# Side-chain substitutions in a nanobody against a FeoC domain protein

The target was the transcriptional regulator HTH-type FeoC domain-containing protein from Pseudomonadota.

Target sequence: MIMSDLTSHLRSQGRAALRDLSYRFDTDPEALRGMLELLERKGRVRKLPGGTPCSGCSSCDPVAIELYEWVD

Starting nanobody, numbered sequentially along the chain: EVQLVESGGGLVQPGGSLRLSCAASGFTLSSYWDSWVRQAPGKGLEWIGTIDPDGDTYYNPSLKSLVTISRDNSKNTLYLQMNSLRAEDTATYYCAAEHLYKSRSDIPNVKYWGQGTTVTVSS

All structures and binding effects described here were computed, and confirming them would take experiments.

## Step 1: W33L + Y58D + E98S + L100I

These substitutions left the nanobody a far weaker predicted binder. In the starting design, binder W33 lay against target M3, L38, L39 and K42, Y58 against target L38 and R41, and both E98 and L100 against target M3 and S4. The variant could not be placed reliably, and no single substitution could be blamed.

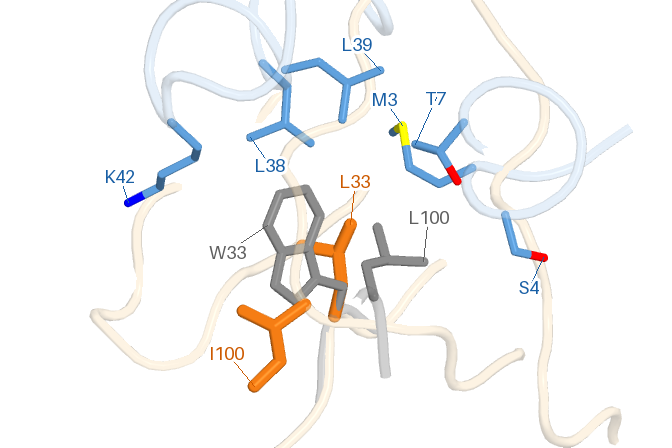
L100I and W33L, overlaid on the earlier pose, with old side chains gray, new ones orange, and target residues including M3, S4, L38 and K42 blue. Each close-up shows one of several predicted models, with close polar atoms joined by dashes; a bond that most other predictions lack is treated as absent in the text.

## Step 2: Y58I

The Y58I variant showed better predicted binding. In CDR2, isoleucine kept tyrosine's contact with target L38 but exchanged target R41 for G34. Glycine leaves a helix surface open, which a compact side chain may have fitted better than a ring. Binder W47, T50 and Y101 also gained contacts with target A31, M3 and R11, respectively. This variant became the parent sequence, the basis for further substitutions.

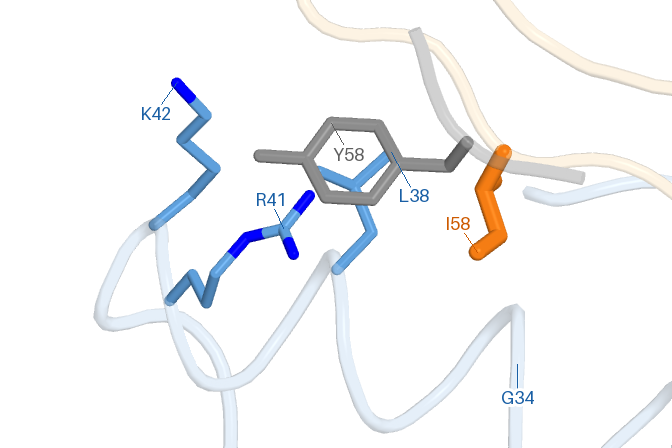
Y58I beside target G34, L38, R41 and K42.

## Step 3: E98S + Y101D + K102H + P108Y

Swapped into the parent sequence, these CDR3 substitutions severely impaired modelled binding. Binder E98 had hydrogen-bonded to the backbone of target M3 and S4, which serine may have been too short to reach. However, binder Y101 and P108 had been near target R11, and K102 against target R44. Without a dependable pose, the cause stayed open.

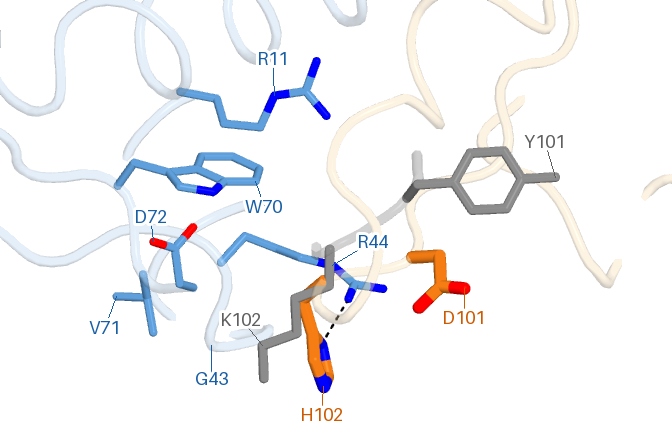
K102H and Y101D with target R11, R44 and W70.

## Step 4: D56L + L100R

With D56L + L100R, the nanobody was predicted to be a much poorer binder than the parent sequence. In CDR2, L56 touched target R41 but gave up aspartate's salt bridge to target K42. In CDR3, L100 had covered target M3 and S4 and bonded through its backbone to target R44, whereas arginine found no lasting partner. Neighbouring loop residues lost target R11, R44 and W70, suggesting a wider disturbance of CDR3.

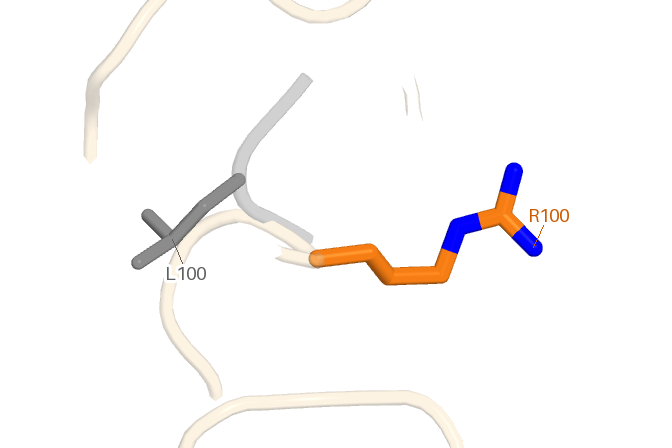
L100R, with the old binder overlaid on the new pose and no target residue near enough to draw.

## Step 5: W33M + D52E + D56P + L100V

On this prediction, the combination made binding far weaker. Binder D52 and D56 had formed salt bridges with target K42, while W33 and L100 shared target M3. No trustworthy complex emerged, so disturbed charge pairing and poorer nonpolar coverage were only possible explanations.

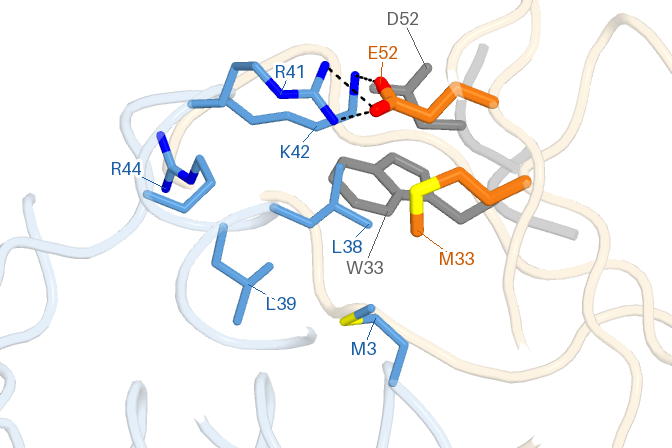
W33M and D52E with target M3, L38, L39 and K42.

## Step 6: W33Y + P53D + Y101A + K111V

This set left the nanobody a stronger predicted binder and became the parent sequence. In CDR1, Y33 kept tryptophan's contacts with target M3, L38 and K42 but lost L39. Binder D53 formed a salt bridge to target K42 where proline had made no stable contact, while binder D56 lost its own.

In CDR3, the backbone hydrogen bond at position 101 moved from target R11 to R44, and V111 traded lysine's salt bridge with target D5 for nonpolar contact with target I2. Any of these changes could have contributed.

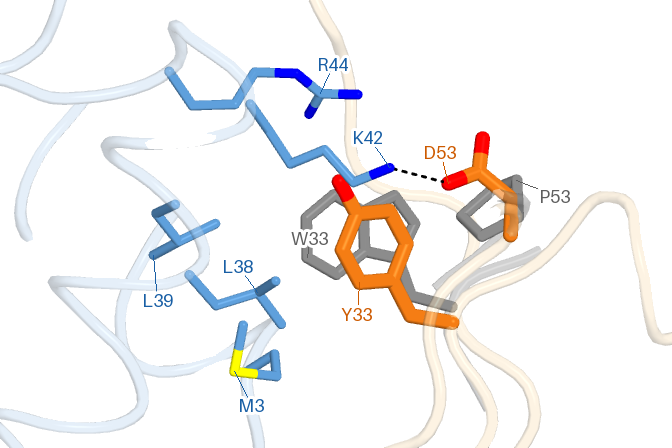
W33Y and P53D near target M3, L38, L39 and K42.

## Step 7: D52K + L100I + A101V + S103T

This variant showed much poorer predicted binding. D52K put a positive charge where the binder had paired with target K42, making repulsion plausible. Yet the CDR3 substitutions also altered residues beside target M3, S4, R44 and R11, and the pose was too uncertain to show what happened.

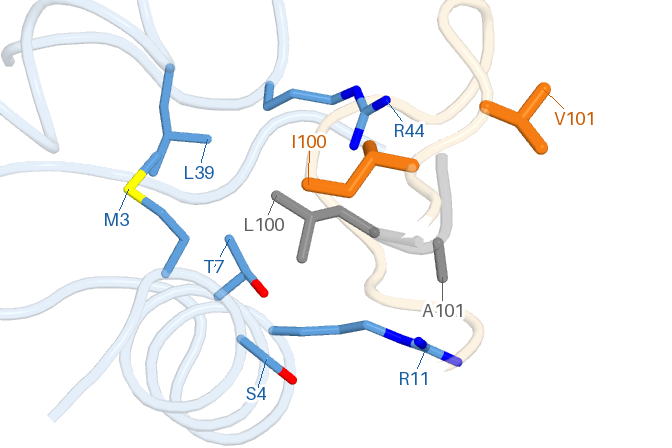
L100I and A101V overlaid on the earlier pose, with target M3, S4, R11 and R44.

## Step 8: T57V + I58Y + E98D + S105R

Introduced into the parent sequence, these substitutions impaired computed binding. The restored binder Y58 met target E37, L38 and R41, where isoleucine had met M35 and L38. Binder D98 kept glutamate's charge but lost its hydrogen bonds to the backbone of target M3 and S4, suggesting that reach mattered, though this effect was not isolated. Binder positions 57 and 105 had no persistent contacts before or after.

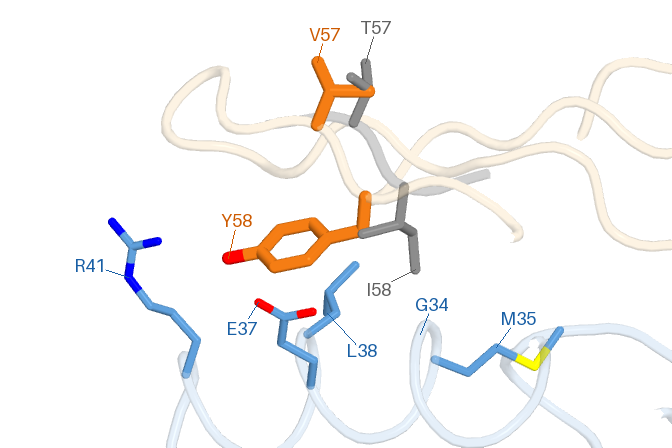
I58Y and T57V with target M35, E37, L38 and R41.

## Step 9: L100N + N109H

With this pair in CDR3, the nanobody was expected to bind more poorly than the parent sequence. Binder N100 retained the backbone bond to target R44 but lost leucine's packing against target M3 and S4. Binder H109 only grazed target S4, whereas asparagine had hydrogen-bonded to S4, T7 and S8. Either loss could have explained the decline.

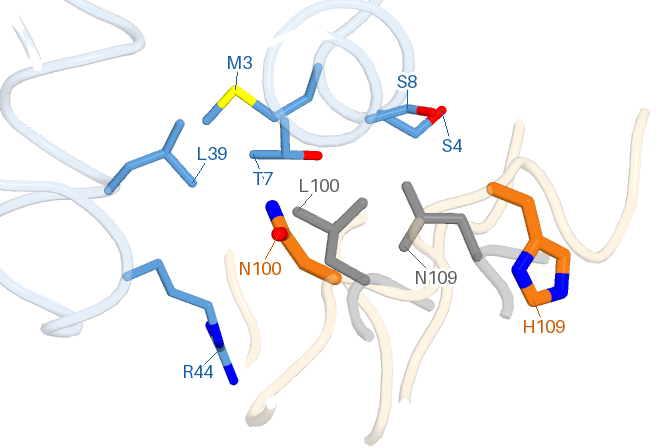
L100N and N109H with target M3, S4, T7, S8 and R44.

## Step 10: N109D

On this prediction, N109D made binding about the same, and the parent sequence was retained. Aspartate kept the hydrogen bond to target T7, lost those to S4 and S8, and added a salt bridge to target R11. The new charge pair may have offset the losses.

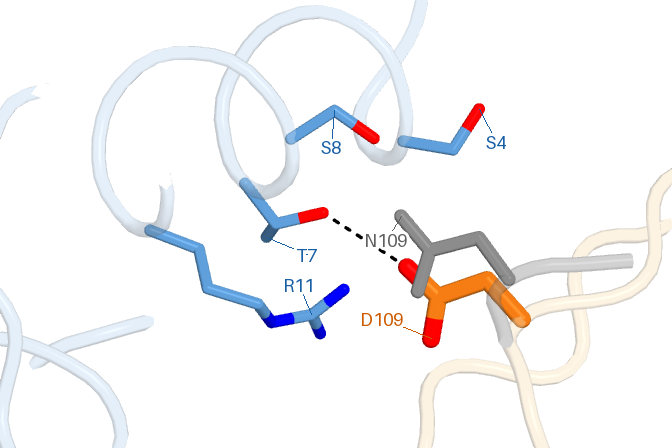
N109D beside target S4, T7, S8 and R11.

## Step 11: N109L

N109L left the nanobody a weaker binder in the model. Leucine rested against target S8, but the hydrogen bonds to target S4, T7 and S8 disappeared. Because leucine roughly matches asparagine in size, the missing polar group was the likely cause, and bonds gained elsewhere apparently did not compensate.

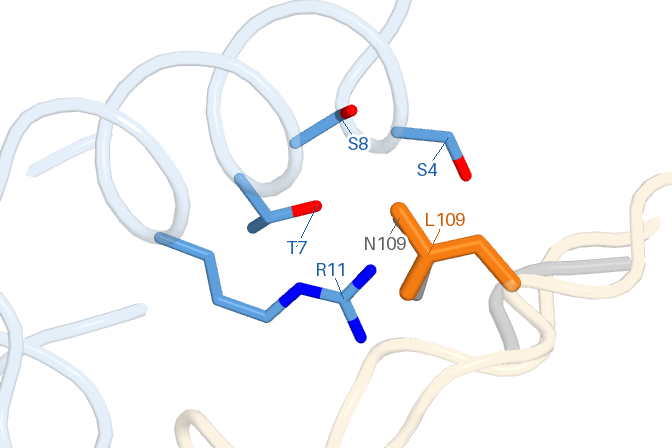
N109L beside target S4, T7, S8 and R11.

## Step 12: E98Y

The E98Y variant showed far poorer predicted binding. Tyrosine still touched target M3 and S4 but lost glutamate's bonds to their backbone and its contact with target I2. Binder L100 also lost target M3 and S4. These residues begin a helix, where exposed backbone NH groups often favor a carboxylate, so a bulky neutral ring was probably a poor replacement.

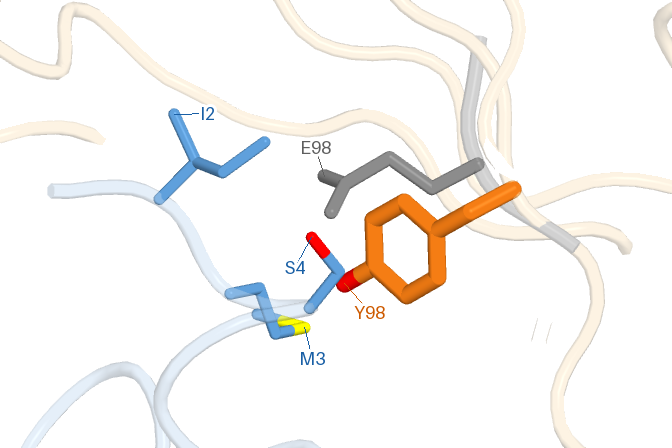
E98Y with target I2, M3 and S4.

## Step 13: K102G

Swapped into the parent sequence, K102G did not appreciably alter modelled binding and was not carried forward. The CDR3 lysine had leaned on target R44, which glycine scarcely reached. Contact between two positive side chains may have been worth little.

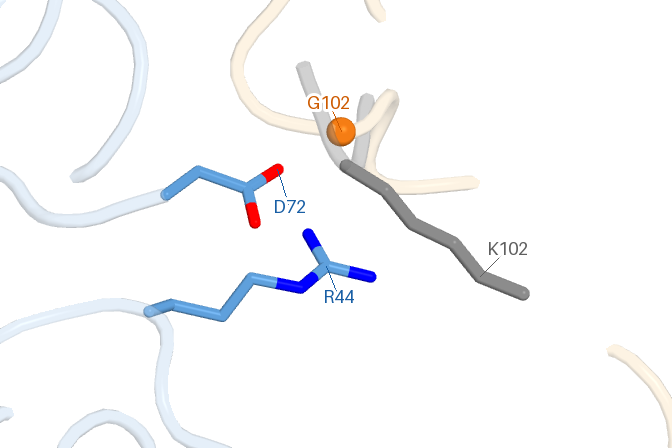
K102G near target R44 and D72.

## Step 14: D52E + D54E + E98V + N109S

Carrying these substitutions, the nanobody was predicted to be a far poorer binder than the parent sequence. Two acids paired with target K42 were lengthened, the carboxylate at target M3 and S4 was removed, and the partner of target S4, T7 and S8 was shortened. No credible pose was available to show which mattered.

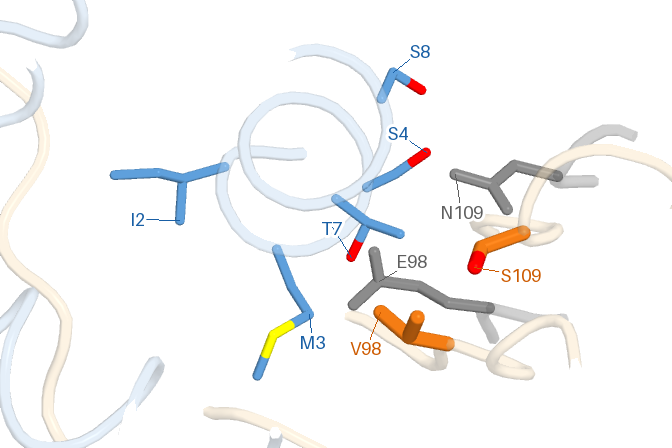
E98V and N109S with target I2, M3, S4, T7 and S8.

## Step 15: T50F + D54Y + S103D + N109L

By this estimate, the set made binding much weaker. It removed binder D54's charge beside target K42 and repeated N109L, already unfavorable alone. Binder T50 and S103 had only brushed target M3 and R11, respectively. The variant's placement was unreliable, leaving the size of the decline unexplained.

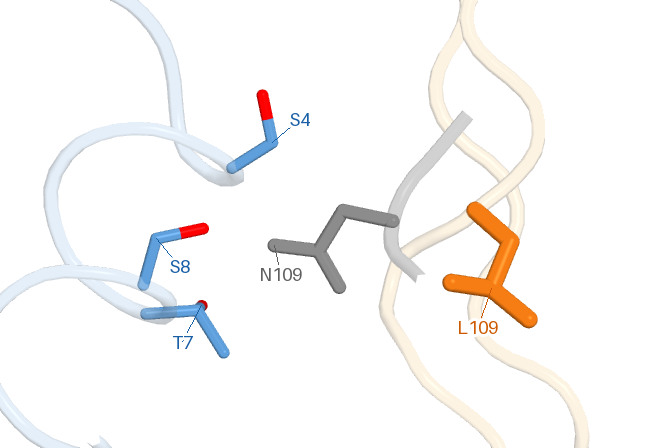
N109L with target S4, T7 and S8.

## Step 16: D53Q + I58S

D53Q + I58S left the nanobody a stronger predicted binder, and both CDR2 substitutions were kept. Binder Q53 replaced the salt bridge to target K42 with a hydrogen bond, perhaps enough with binder D52 and D54 already supplying charge. Binder S58 lost target M35, kept L38 and hydrogen-bonded to the backbone of G34, which a small hydroxyl side chain could approach closely. Binder W47 also gained target G34, while T50 and D56 gained target L38. Neither substitution was tested alone.

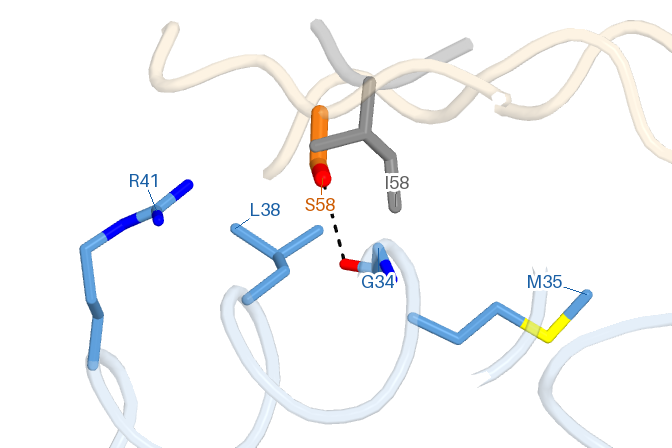
I58S beside target G34, M35, L38 and R41.

## What the target wants from a binder

The best design carried W33Y + P53Q + Y58S + Y101A + K111V relative to the start, and its predicted binding was far better.

Final sequence: EVQLVESGGGLVQPGGSLRLSCAASGFTLSSYYDSWVRQAPGKGLEWIGTIDQDGDTSYNPSLKSLVTISRDNSKNTLYLQMNSLRAEDTATYYCAAEHLAKSRSDIPNVVYWGQGTTVTVSS

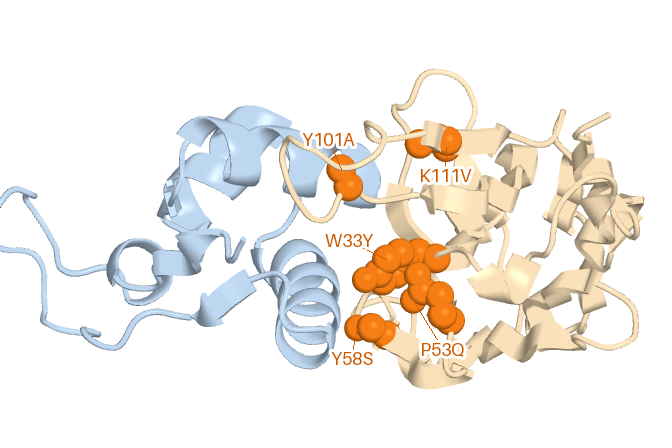
The whole final complex, with the target pale blue, the binder pale orange and side chains that differ from the start as orange spheres.

At the target's N-terminal end, the predictions favored glutamate at binder position 98, long enough to bond to the backbone of target M3 and S4, and asparagine or aspartate at 109, bonding to target T7. Single substitutions supported both preferences. Nonpolar packing accompanied these bonds, with binder Y33 and L100 on target M3, and binder V111 and W113 on target I2.

Along the target helix spanning G34 to K42, the predictions favored a compact, uncharged residue at binder position 58. The best design also kept binder W47 against target A31, G34 and M35, and surrounded target K42 with binder Y33, D52, Q53 and D54. Binder position 102, by contrast, tolerated losing its side chain.

The predictions argued against an aromatic ring at binder position 98 or 58 and leucine at 109. Less directly, through combined substitutions, they also disfavored shortening binder E98, replacing binder L100 or placing a positive charge opposite target K42.